A Nanobody Interface with Bacterial tRNA-Specific Adenosine Deaminase

The target was a bacterial tRNA-specific adenosine deaminase, an enzyme that converts adenosine to inosine in tRNA. The site comprised its N-terminal loop, the following helix, a neighbouring strand and part of a second helix.

Target sequence: MDQPLPTHEDWMQMAIALAEEAGNVGEIPVGAVVVNAMGEVLATGQNRKQRDQNPIAHAEMLAIQTACRRLGHWRLNECTLYVTLEPCPMCTGAIIQARLGLLVYGTPDPKTGTIDSVFDLAASAASNHHLQSLGGVCQEQCREQLQDWFAQHRARKKQQSLVS

Starting nanobody (VHH) sequence: QLQLVESGGGLVQAGGSLRLSCTASGFVLYMGWFRQGPGKEREFVASIMWFSGRTYYADSVKGRFTISRDNAKNTLYLQMNSLKSEDTAVYYCATSDLRPDIIVIRYDFDYWGKGTRVTVSS

Numbering was sequential along each chain, and residues below belong to the binder unless assigned to the target. Initially, Phe27, Leu29 and Phe51 lay against the target's first helix, Ser52 and Arg54 bonded to target Asp10, and Leu98 rested on the strand. Each variant was compared with the working design, the best up to that point. All structures and binding outcomes were computed predictions rather than measurements.

1. Ile103Tyr replaced a side chain that rested against target Arg69. Compared with the starting design, the swap was predicted to preserve affinity, and it was not adopted. The tyrosine found no stable partner, suggesting that the Arg69 contact contributed little.

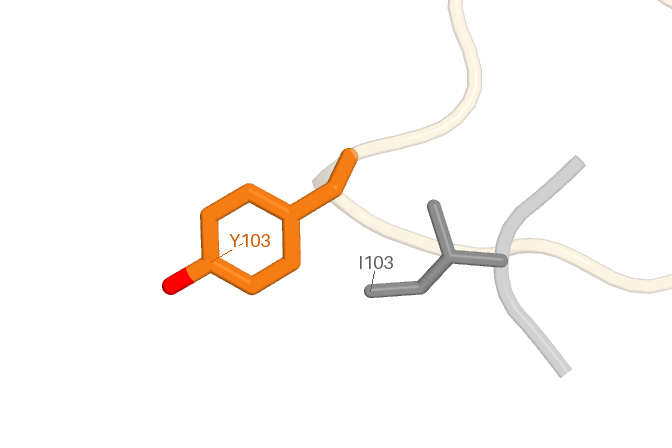
Ile103Tyr, with the old binder laid onto the new pose, the old side chain gray and the new orange; target residues, blue in close-ups, are too distant to appear. The close-ups each come from a single predicted structure, whose polar contacts are dashed; the text goes by what most predictions agree on, which may be fewer bonds.

2. Arg54Ala shortened a residue that lay against target Pro6 and formed a salt bridge with target Asp10. Predicted affinity stood far below that of the working design. The variant could not be placed reliably, probably because alanine supplied neither the charge nor the reach of arginine.

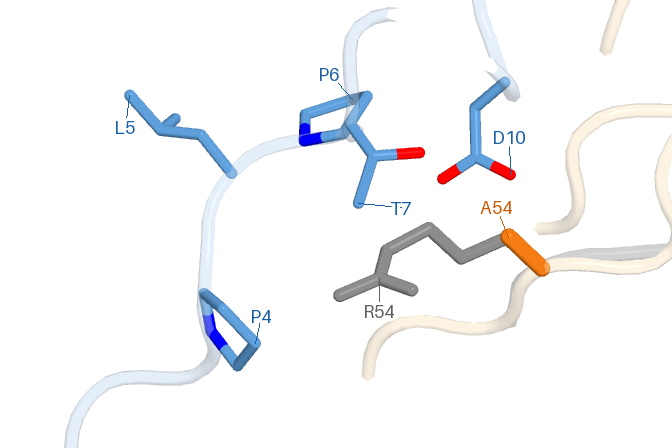
Arg54Ala beside target Pro4, Leu5, Pro6, Thr7 and Asp10.

3. Val104Asn put an amide where valine had grazed target Thr66 and Arg70. The modelled association improved, and the variant became the working design. Asn104 had no lasting contact, but the binder shifted and Phe51 reached target Gln13, so the benefit was presumably indirect.

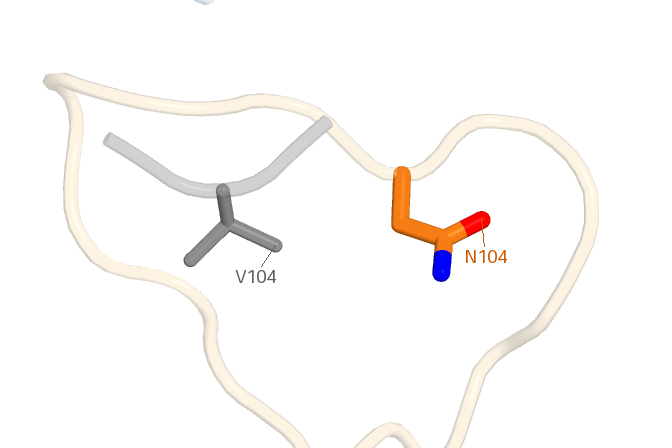
Val104Asn, with the old binder laid onto the new pose.

4. Phe51Tyr and Ser52Met were made together. The phenylalanine had covered target Gln13 and Ala17, while the serine touched target Gln13 and hydrogen-bonded to target Asp10. Computed affinity was greatly diminished, and no reliable pose emerged. Methionine could not have reproduced the serine's hydrogen bond, although neither swap was tested alone.

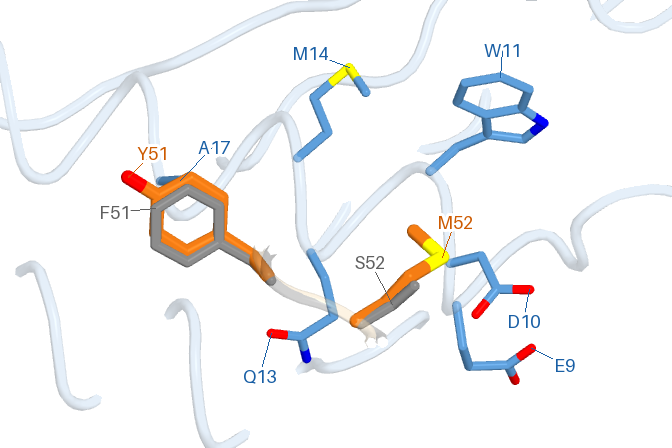
Phe51Tyr and Ser52Met, laid onto the earlier pose, near target Asp10, Gln13, Met14 and Ala17.

5. Met49Trp and Arg54Phe altered the methionine lying on target Pro6, Asp10 and Trp11 and the arginine paired with that aspartate. Together they were predicted to reduce affinity. In a shifted pose, Trp49 met target Met14 and Val41, and Phe54 met target Gln3, Leu5 and Pro6. The new packing apparently did not repay the loss of both the salt bridge and Ser52's hydrogen bond.

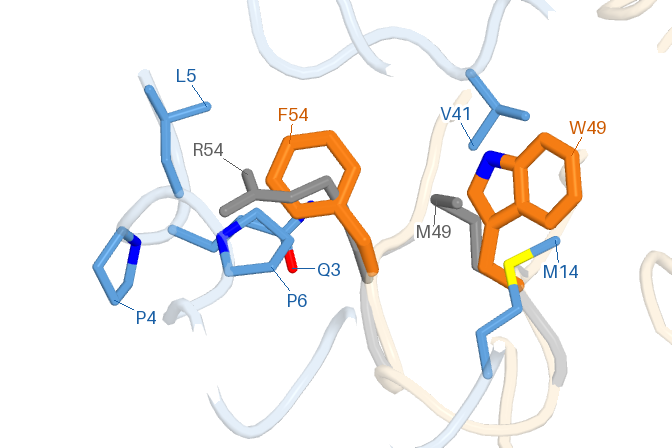
Met49Trp and Arg54Phe, with the old binder laid onto the new pose, near target Gln3, Leu5, Pro6, Met14 and Val41.

6. Leu29Val trimmed a side chain resting on target Met14 and Leu18, while Pro100Ala replaced a residue by then lacking steady contact. Expected affinity stood far below that of the working design, with no dependable pose. Valine may have been too short for this hydrophobic patch, but the two effects could not be separated.

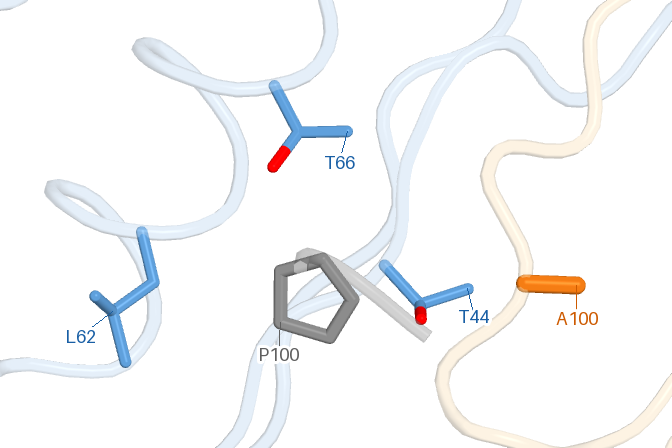
Pro100Ala, laid onto the earlier pose, near target Thr44, Leu62 and Thr66.

7. Pro100Gly and Asp101Gly changed neighbours in the third binding loop (CDR3), neither of which consistently touched the target. The predicted association improved greatly, and both swaps were carried forward. The glycines only brushed target Arg70, with Gly101 also grazing target Val41. Their flexibility may have let the loop settle, since the backbones of Leu98 and Ile103 now bonded to target Arg70 and Val41, respectively.

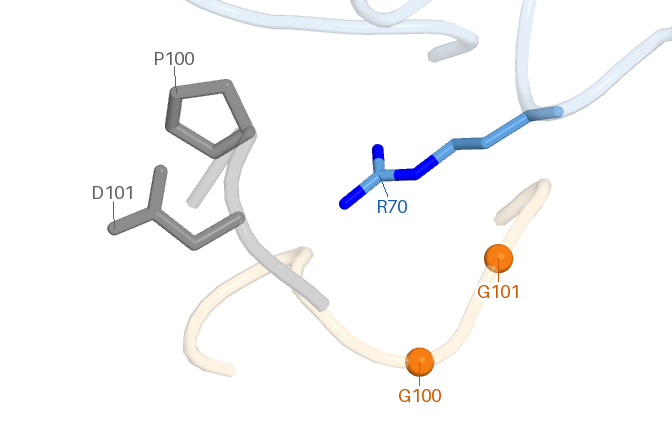
Pro100Gly and Asp101Gly near target Arg70, with the old binder laid onto the new pose.

8. Met49Leu introduced a branched side chain where methionine met target Pro6, Asp10 and Trp11. Computed affinity was retained, and the working design stayed unchanged. Leucine kept the first two contacts, while Arg54 and Tyr56 lost their packing on target Pro6. A similarly sized hydrophobic residue appeared sufficient.

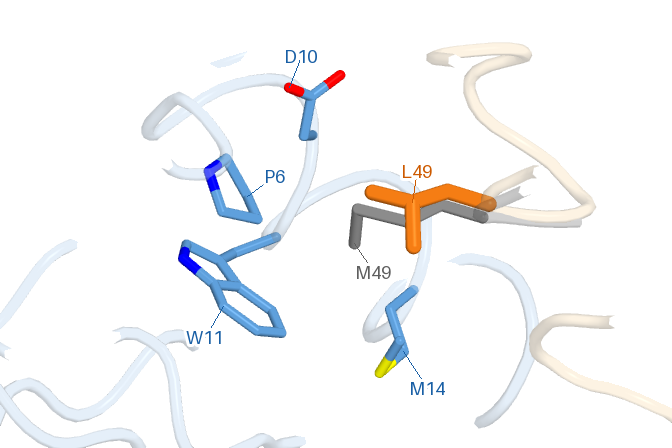
Met49Leu among target Pro6, Asp10, Trp11 and Met14.

9. Leu29Trp and Leu98Tyr enlarged two leucines, the first on target Met14 and Leu18, the second on target Thr44. The pair was predicted to reduce affinity sharply. Both rings kept those partners and Tyr98 added target Met14, but Met49 lost target Trp11 and Tyr56 lost its hydrogen bond to target Pro4. Despite new bonds to target Gln3, the added bulk probably disturbed the wider fit.

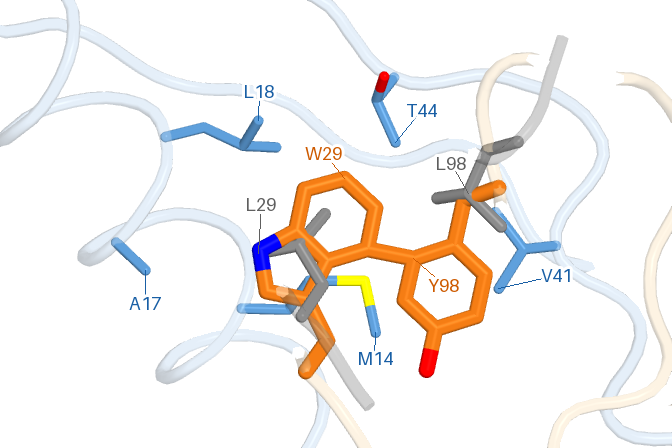
Leu29Trp and Leu98Tyr beside target Met14, Ala17, Leu18, Val41 and Thr44.

10. Ser52Lys placed a positive charge where serine had bonded to target Asp10 and touched target Gln13. Modelled affinity stood far below that of the working design. Lysine kept only the glutamine contact, and was likely too long to pair with so close an aspartate.

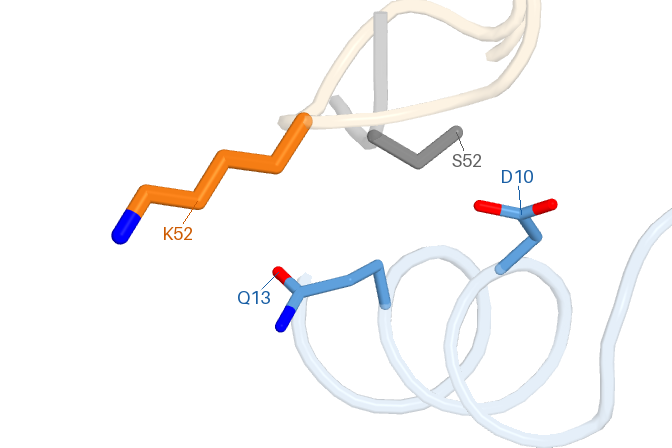
Ser52Lys beside target Asp10 and Gln13.

11. Ile103Tyr was tried again, now with the isoleucine's backbone hydrogen-bonded to that of target Val41. The computed association improved, and the swap was kept. Tyrosine made the same backbone bond, so the contacts did not explain the gain. The contrast with the first trial suggested that the effect depended on the surrounding loop.

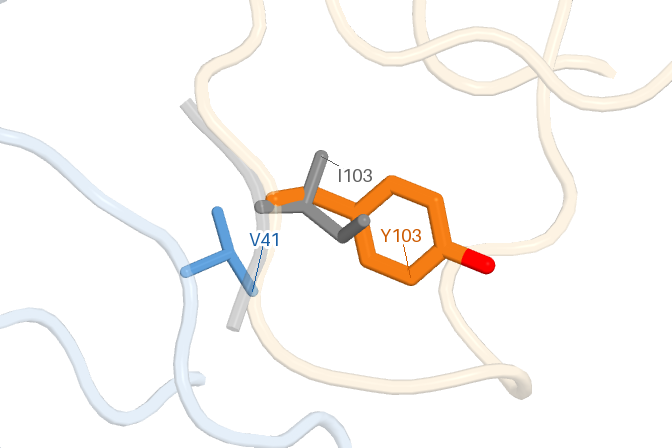
Ile103Tyr beside target Val41.

12. Arg106Asp reversed the charge of a residue that only skimmed target Met1 and Gln3. Predicted affinity was greatly diminished. Aspartate made no stable contact and the binder moved, separating Phe27 from target Ala17 and Leu29 from target Leu18, although Leu98 gained contacts. The arginine may have helped to orient the loop.

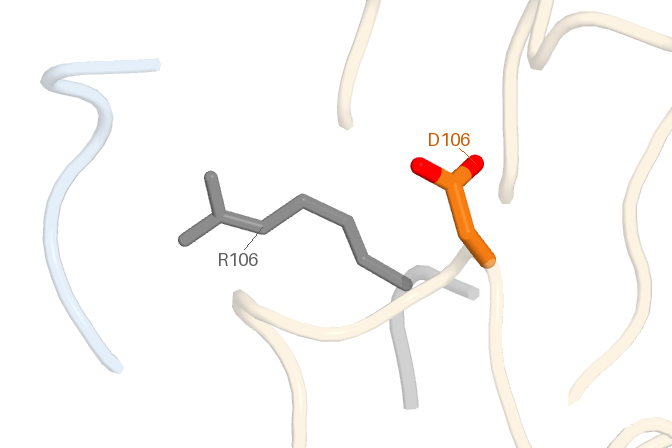
Arg106Asp, with the old binder laid onto the new pose.

13. Ser52Asn put a somewhat larger polar group where serine met target Asp10 and Gln13. The swap was predicted to reduce affinity substantially. Asparagine preserved both contacts and the hydrogen bond, while Phe51 parted from target Gln13. Crowding was plausible, though this small change hardly explained the size of the loss.

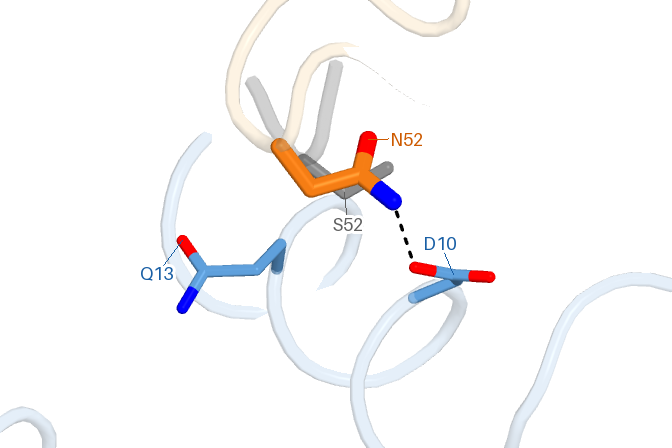
Ser52Asn beside target Asp10 and Gln13.

14. Ile102Val removed one carbon from a side chain nestled against target Glu40, Leu42 and Arg70. Expected affinity stood about level with that of the working design, which kept isoleucine. Valine held the first two contacts, implying that packing against the arginine was dispensable.

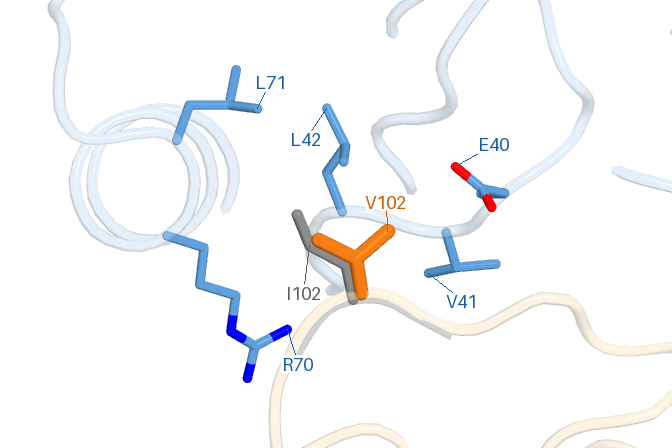
Ile102Val among target Glu40, Val41, Leu42, Arg70 and Leu71.

15. Tyr103Pro changed the residue whose backbone paired with target Val41. The modelled association deteriorated severely. That bond vanished, the pose shifted, Leu98 left target Thr44 and Arg70, and Arg99 approached the like charge of that arginine. Proline's rigid ring and lack of an amide hydrogen probably prevented the pairing.

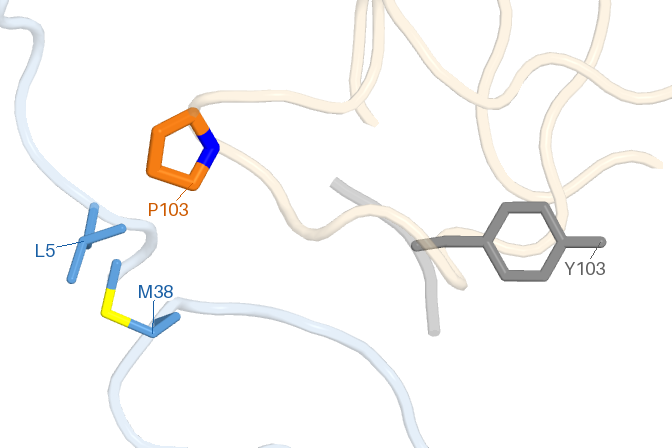
Tyr103Pro near target Leu5 and Met38, with the old binder laid onto the new pose.

16. Gly101Asp restored the starting residue where the glycine backbone now bonded to target Arg70. Computed affinity was greatly diminished, and the variant had no trustworthy placement. Although aspartate might have attracted the arginine, this loop arrangement seemed to depend on glycine's small size or backbone freedom.

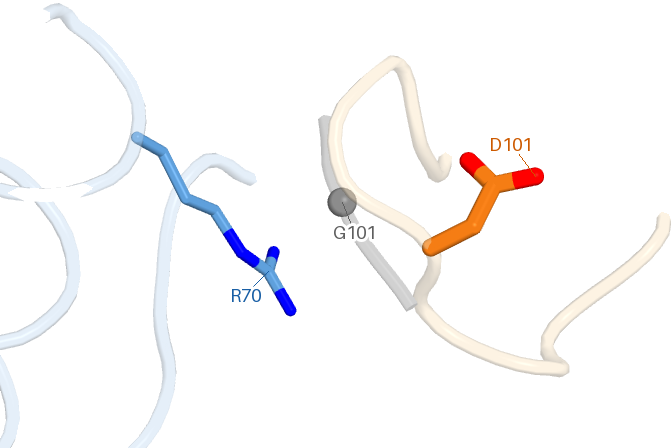
Gly101Asp beside target Arg70.

17. Ser52Gln lengthened the residue bonded to target Asp10, and Ile102Leu moved the branch of the side chain on target Glu40, Leu42 and Arg70. Together they were predicted to reduce affinity greatly, and no reliable pose was found. Earlier results at position 52 cast suspicion on glutamine, without excluding a cost from leucine.

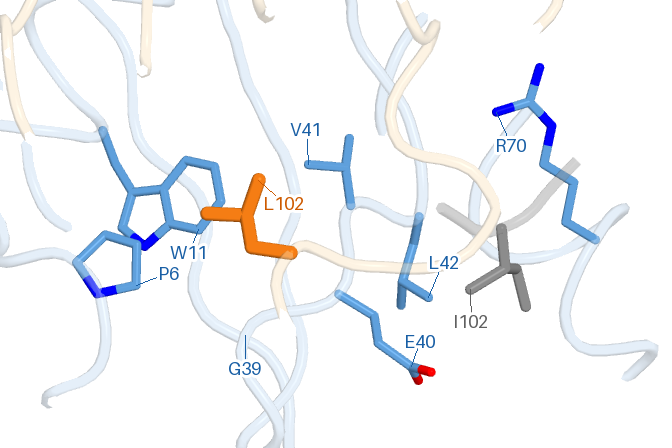
Ile102Leu, laid onto the earlier pose, near target Glu40, Val41, Leu42 and Arg70.

The best design overall was that of trial 11, which carried Pro100Gly, Asp101Gly, Ile103Tyr and Val104Asn. Its interface was modelled with confidence, and its predicted affinity ranked far above that of the start.

Final sequence: QLQLVESGGGLVQAGGSLRLSCTASGFVLYMGWFRQGPGKEREFVASIMWFSGRTYYADSVKGRFTISRDNAKNTLYLQMNSLKSEDTAVYYCATSDLRGGIYNIRYDFDYWGKGTRVTVSS

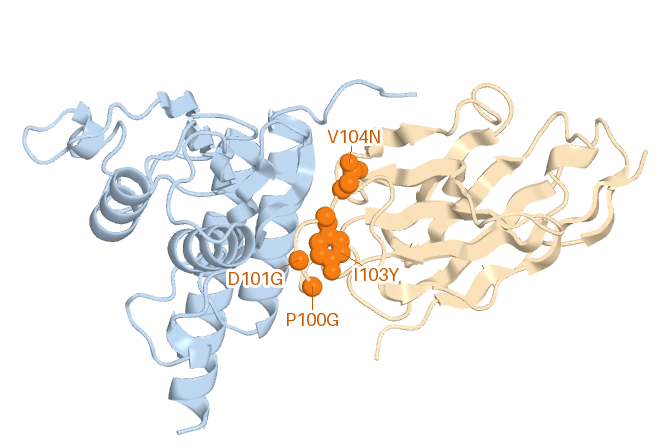
The final complex, with the target pale blue, the binder pale orange and the side chains that differ from the start as orange spheres.

Along the target's first helix and N-terminal loop, the predictions favored hydrophobic cover around a closely fitted polar centre. Phe27, Leu29 and Phe51 covered the face bearing target Met14, Ala17 and Leu18, methionine or leucine suited position 49, and Tyr56 lay on the loop. Target Asp10 was best served by a small hydrogen-bonding serine at 52 and a positively charged arginine at 54.

At the strand and second helix, the predictions favored a flexible CDR3 offering backbone hydrogen bonds to target Val41 and Arg70. This meant glycines at 100 and 101, isoleucine or valine at 102 and tyrosine at 103, flanked by Leu98, Asn104 and Arg106. They disfavored larger residues at 52, removal of Arg54, proline at 103, aspartate at 101 or 106, and paired aromatic replacements at 29 and 98 or at 49 and 54.